Interviewer: The binder covers an exposed strand of bacterial S-adenosylmethionine decarboxylase proenzyme, along with part of a neighboring helix.

The target sequence is: MSPKGYHFIVEASGCGDVIGQVERLQEILVEAAKRANTQVWSVSFHRFPPNGVSGVVVISESHLSVHTWPEAQYMALDIYTCGEHSMPEVAVKYVLEQIGAAHTHITEITRGIDDGDELYYHSFITWEERLKEEDEGK

The starting minibinder, 85 residues long, is: RKRVARATLFIIVTAKKELSDAELREALSKIVSKKLASSVNPGVRKFYRYILRLLAEGEGGPGLTMRVEKLAKNIYLAIFDWEDN

In silico complex, binder last:
Amino acid sequence: MSPKGYHFIVEASGCGDVIGQVERLQEILVEAAKRANTQVWSVSFHRFPPNGVSGVVVISESHLSVHTWPEAQYMALDIYTCGEHSMPEVAVKYVLEQIGAAHTHITEITRGIDDGDELYYHSFITWEERLKEEDEGK
Amino acid sequence: RKRVARATLFIIVTAKKELSDAELREALSKIVSKKLASSVNPGVRKFYRYILRLLAEGEGGPGLTMRVEKLAKNIYLAIFDWEDN
Repeated sequence: MSPKGYHFIVEASGCGDVIGQVERLQEILVEAAKRANTQVWSVSFHRFPPNGVSGVVVISESHLSVHTWPEAQYMALDIYTCGEHSMPEVAVKYVLEQIGAAHTHITEITRGIDDGDELYYHSFITWEERLKEEDEGK
Repeated sequence: RKRVARATLFIIVTAKKELSDAELREALSKIVSKKLASSVNPGVRKFYRYILRLLAEGEGGPGLTMRVEKLAKNIYLAIFDWEDN
């Protein structure tokens, strides 16, 4: 087994008011870590002026971190996991649902020591979903 | 209500040597298989399944396109674009 991990770098825009609520955002990220099958070791969340939140959840498989600008409805989220059984995409989905993100961009980067595959990859996925566009066209 | 979705997946593959077309398709299939295995969103899962079918059989699903560019001797960009109507 080699030290190989996945780093998710997420841009979230059009976010709801929760991204300015320190205690609620901490709860969301801790729950996200648990849903991703990771063990939470510690947390550190703080408000920064004027209304943003900066926080980190240290897990046994690395971390989740966030920095928000509620005035721009924007959250920067990153999740680095290295455990074979971790499910970081579950954490990403949960956080984005809880904050009501309208648009997202996800970059995924492989990290670690080569385990014989002899290649690395970076990936970026966008996913956009609408429920009302054709109803409004009536 | 009707759900309308769009997805784009960019994958940059960096190898230690130049890859054949078959080697690149195999690498892309392994990468996307891992993404499917850990994905929970049904729409995203459908998108990944279409990609895997395209890489294996040459035909994916409705609304899926693929483009591959060689950026350097050992670096490849694959772009998968999908509209689910």

How do they meet?

Designer: The binder's first strand pairs backbone to backbone with target residues Y120 through R130, while its helices rest against target Y121, I125 and W127. All structures and rankings here come from prediction, and none from measurement.

Interviewer: What does I12H do in the opening round?

Designer: Binder I12 shares a backbone hydrogen bond with target H122. Histidine ranks about the same, so the start remains the incumbent, the best design so far. The bond persists, probably because it involves no side chain.

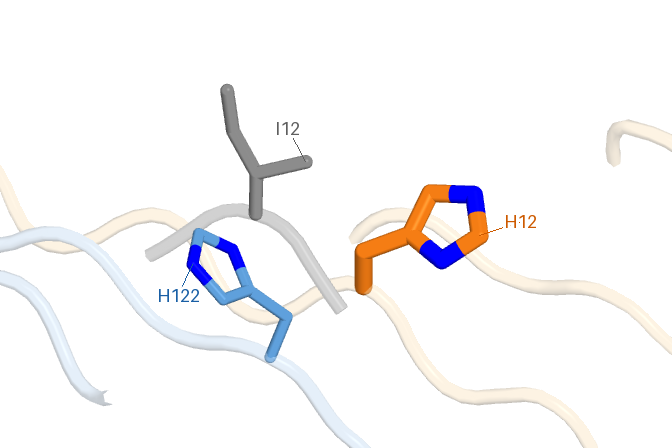
I12H beside target H122, with the old side chain gray, the new one orange and target residues blue. These views use one predicted model apiece and draw its polar contacts as dashes; the text follows the consensus of the predictions, so the two can differ.

Interviewer: And K35Q?

Designer: K35, on the binder's first helix, hydrogen-bonds to target S123. The mutation is predicted to destabilize the complex. No reliable pose emerges, though glutamine may be too short to keep that bond.

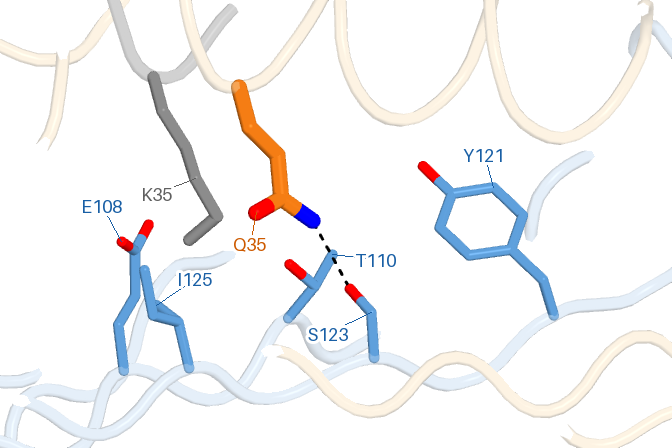
K35Q with target T110, Y121 and S123.

Interviewer: What about S38R, farther along that helix?

Designer: The serine only grazes target E89. Arginine ranks better and is carried forward. It lies against target Y6 and hydrogen-bonds to it, so its longer reach probably helps. Binder N41 also gains a backbone hydrogen bond to target E89, while binder A7 loses contact with target W127.

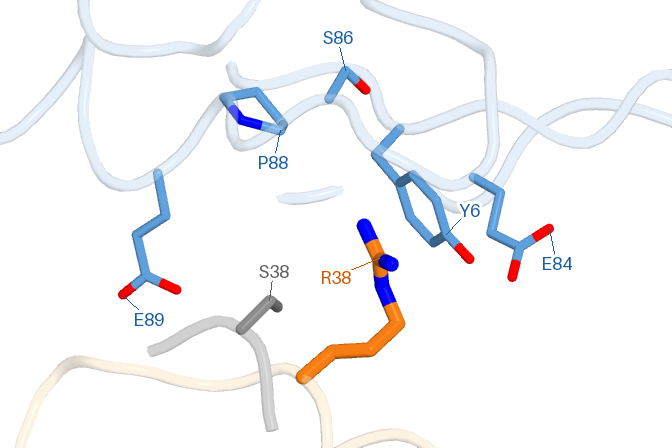
S38R with target Y6, S86 and E89.

Interviewer: How does A27I fare?

Designer: A27, on the same helix, brushes target L119. The ranking hardly moves, and alanine stays. Isoleucine does settle against L119, but losses at binder I11 and K16 may offset that.

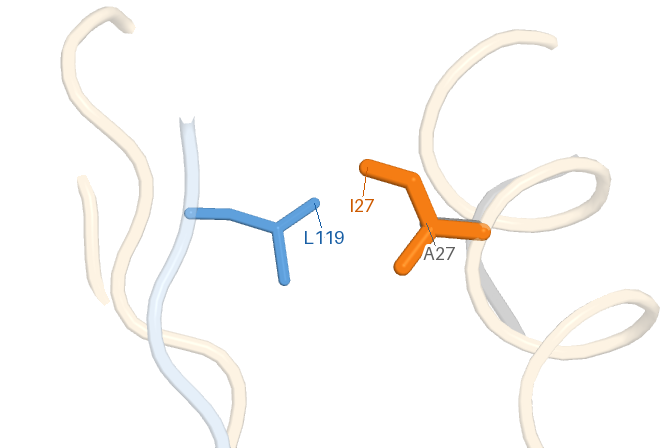
A27I beside target L119.

Interviewer: And S39G?

Designer: This loop serine scarcely meets target E89. Glycine ranks about level and is not kept. It makes no lasting contact, suggesting the serine contributes little.

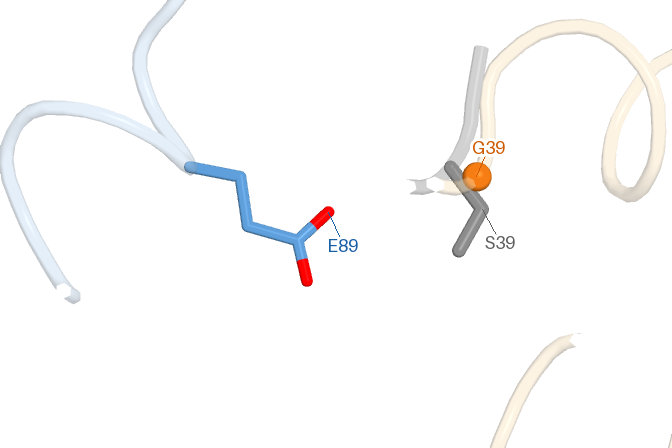
S39G beside target E89.

Interviewer: Back on the strand, what about I12L?

Designer: Isoleucine has its backbone bond to target H122. Leucine ranks far worse and cannot be placed with confidence. Isoleucine's branching near the backbone suits strands, but histidine is tolerated without it, so the cause is unclear.

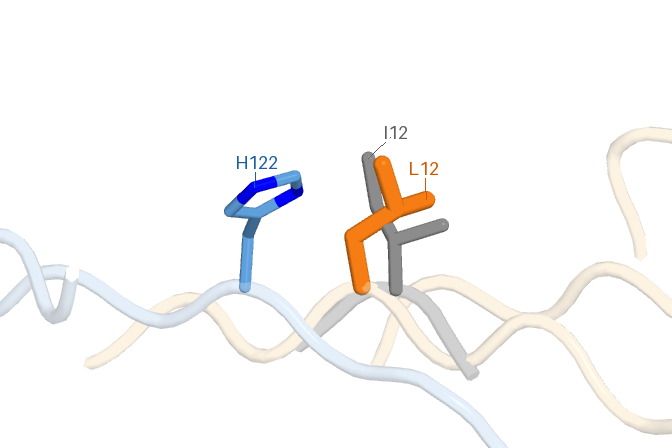
I12L beside target H122.

Interviewer: What happens with A15Y?

Designer: A15, in the loop after that strand, lightly touches target E118 and L119. Tyrosine is predicted to destabilize the complex greatly. It finds no steady partner, and binder K16 loses its backbone bond to target E118. The ring may be too bulky here.

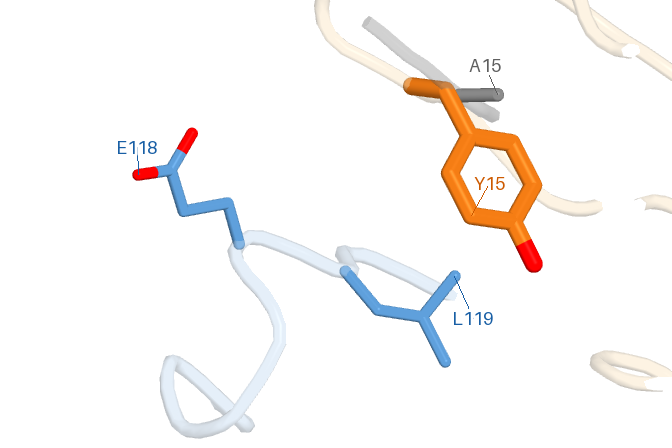
A15Y with target E118 and L119.

Interviewer: And I11P?

Designer: Binder I11 rests against target Y121 and S123. Proline ranks far worse. It hardly reaches the target, and the backbone bonds from binder T14 and K16 disappear. Proline lacks an amide hydrogen and bends strands, which likely disrupts the pairing.

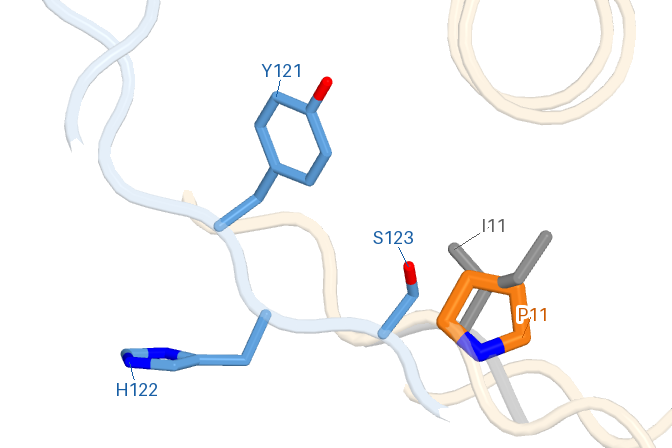
I11P with target Y121, H122 and S123.

Interviewer: What does N41F do?

Designer: N41, in the loop before the binder's second helix, hydrogen-bonds to target E129 and, through its backbone, to E89. Phenylalanine is predicted to stabilize the complex greatly and joins the incumbent. It nestles among target E89, V92, K93 and W127, probably burying nonpolar surface. Binder R38 trades its hydrogen bond to target Y6 for a salt bridge with E89, and binder V40 engages target K93.

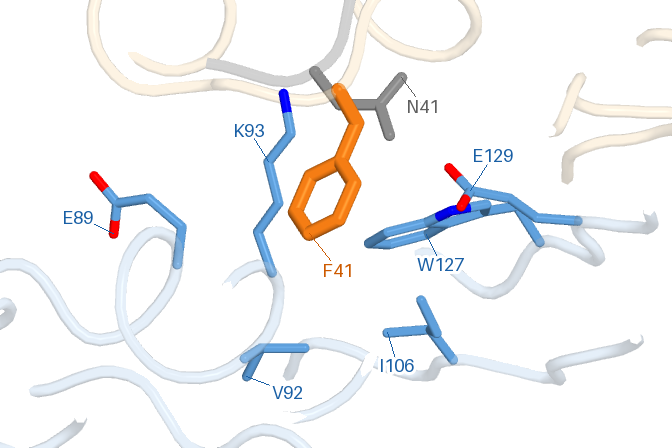
N41F with target E89, V92, K93 and W127.

Interviewer: And F41V at that same position?

Designer: Phenylalanine touches those four target residues. Valine ranks far worse, so F41 stays. Valine reaches only E89, and binder R38 loses its salt bridge. Being hydrophobic is apparently not enough without the size to span this patch.

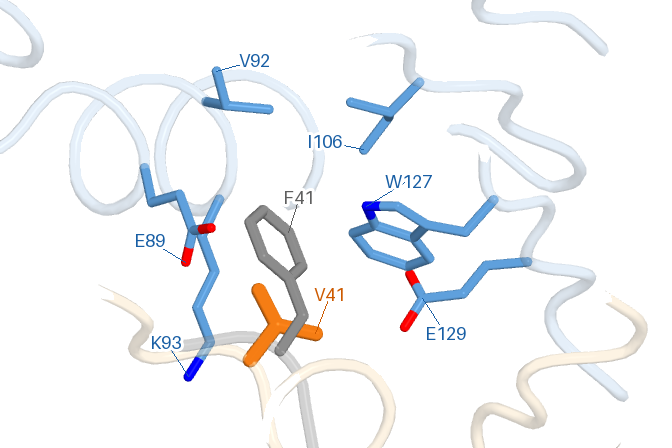
F41V with target E89, V92, K93 and W127.

Interviewer: How about T14F?

Designer: Binder T14 lies against target Y120 and pairs with its backbone. This mutation is predicted to destabilize the complex sharply. The pose is uncertain, so crowding between the two rings is only a guess.

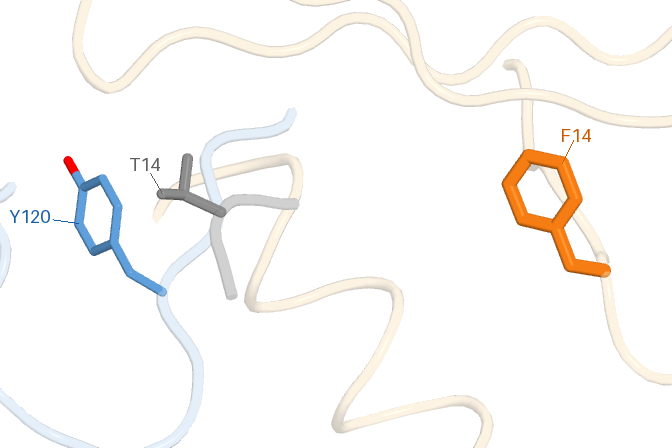
T14F laid onto the earlier design's pose, beside target Y120.

Interviewer: What about R3F?

Designer: Binder R3 pairs with the backbone of target R130 and leans on K132. The ranking is essentially unchanged, and arginine stays. Phenylalanine lies along target E129 and R130, perhaps exchanging one set of contacts for a comparable one.

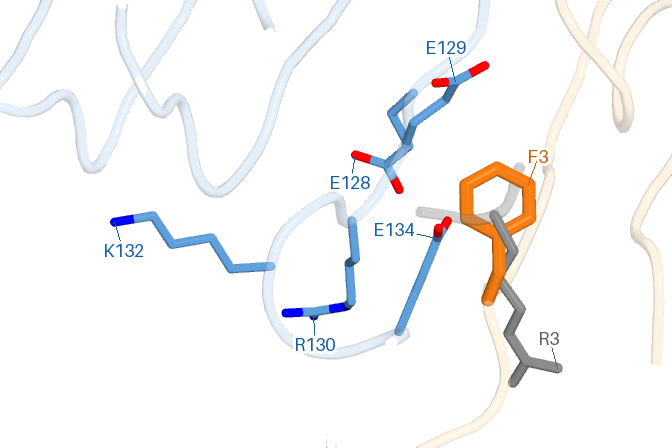
R3F with target E129, R130 and K132.

Interviewer: And I31V?

Designer: I31, on the binder's first helix, sits against target Y121. Valine ranks far worse and yields no dependable pose. Losing a carbon might loosen the packing in this design, but that is tentative.

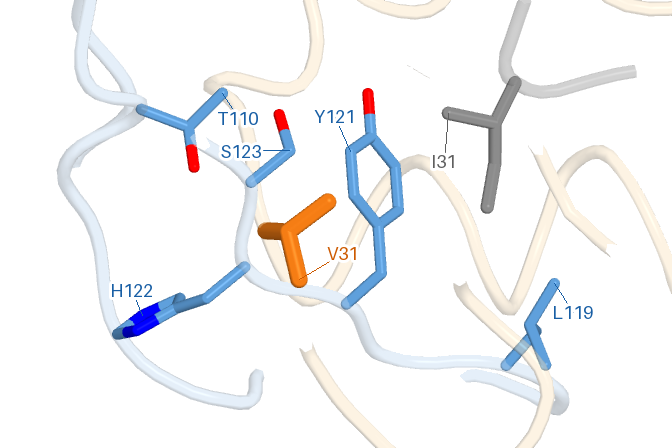
I31V laid onto the earlier design's pose, with target L119, Y121 and S123.

Interviewer: What does R3Q do?

Designer: The arginine still contacts target R130 and K132. Glutamine is predicted to destabilize the complex severely, and its placement is unreliable. Lost charge alone cannot explain this, since phenylalanine is neutral too.

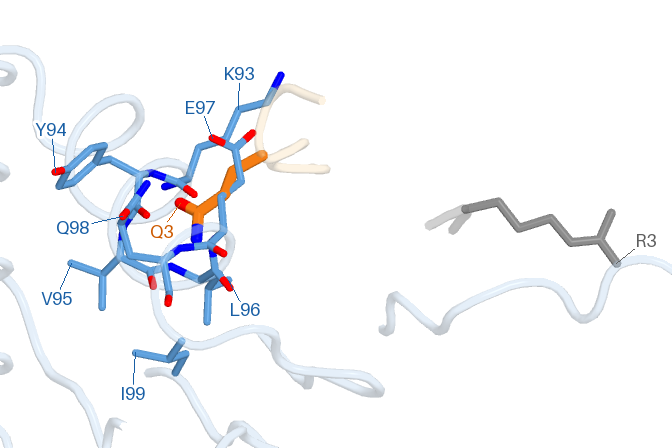
R3Q laid onto the earlier design's pose, with target K93 through I99.

Interviewer: How does I12K fare?

Designer: Isoleucine still pairs with the backbone of target H122. Lysine ranks better and enters the incumbent alongside R38 and F41. It makes the same bond and nothing new, so the contacts leave the gain unexplained.

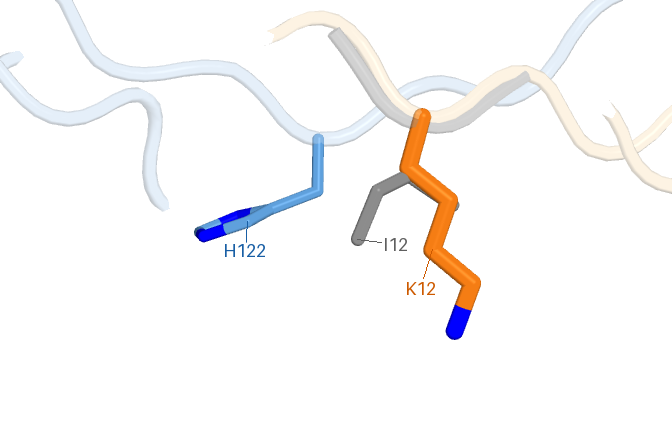
I12K beside target H122.

Interviewer: And K12M from there?

Designer: Lysine has just that bond to target H122. Methionine ranks far worse, although the bond survives. The side chain evidently matters in some way the contacts do not reveal.

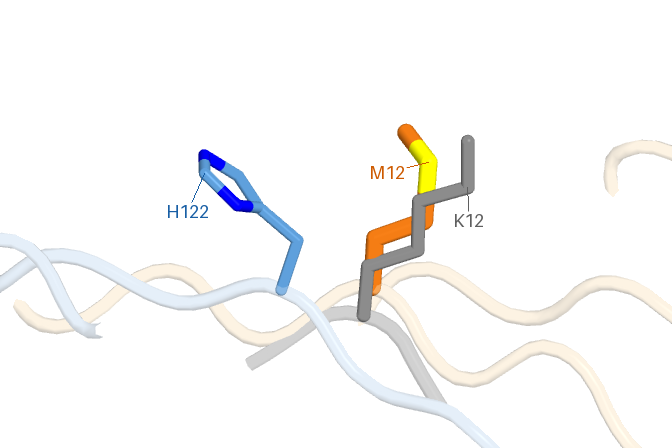
K12M beside target H122.

Interviewer: What about I31V on this incumbent?

Designer: Here I31 touches target L119 and Y121. Valine ranks about the same this round, and isoleucine stays. Valine keeps only Y121, but binder L19 now meets target L119, and binder V13 and K16 gain contacts, possibly compensating. Only I12K separates this from the earlier valine variant, so the predicted cost seems to depend on context.

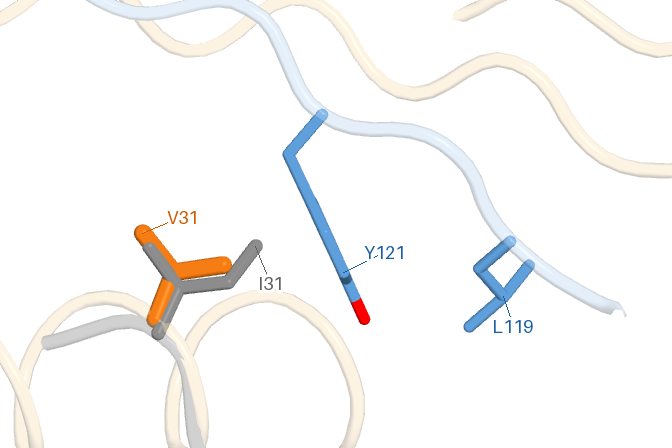
I31V with target L119 and Y121.

Interviewer: And R1A?

Designer: Binder R1 pairs with the backbone of target K132. Alanine ranks about level and is not adopted. It keeps that bond and adds a backbone hydrogen bond to target D135, so the arginine side chain looks dispensable.

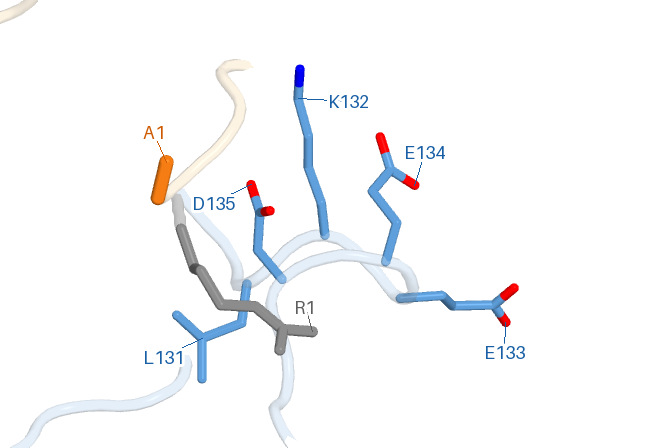
R1A with target K132 and D135.

Interviewer: Which design ranks best overall?

Designer: The one carrying I12K+S38R+N41F, which ranks far better than the start and has a confidently predicted interface.

Its sequence is: RKRVARATLFIKVTAKKELSDAELREALSKIVSKKLARSVFPGVRKFYRYILRLLAEGEGGPGLTMRVEKLAKNIYLAIFDWEDN

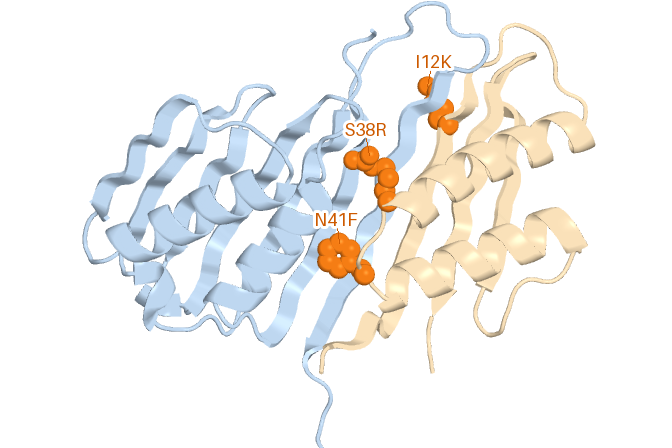
The whole final complex, with the target pale blue, the binder pale orange and the side chains of I12K+S38R+N41F as orange spheres.

Interviewer: So what does this target want from a binder?

Designer: The predictions favor a long paired strand, with binder positions 8, 10, 12 and 14 bonding to the backbone of target T126, F124, H122 and Y120. Nonpolar side chains back it up: binder I11 and I31 cover target Y121, while binder L9, F47 and Y48 cover target I125.

Beside the strand, they favor a large aromatic residue at binder position 41, bridging the target's helix and W127, and a long, positive side chain at 38, within reach of target Y6 and E89. Lysine ranks best of the residues tried at binder position 12, for unclear reasons. The binder's K35 and T14 are worth keeping, isoleucine is the safer choice at 31, and positions 1, 27 and 39 tolerate the mutations tried.

In the binder, the predictions disfavor proline at 11, bulky rings at 14 or 15, leucine or methionine at 12, glutamine at 3 or 35, and a side chain as small as valine at 41.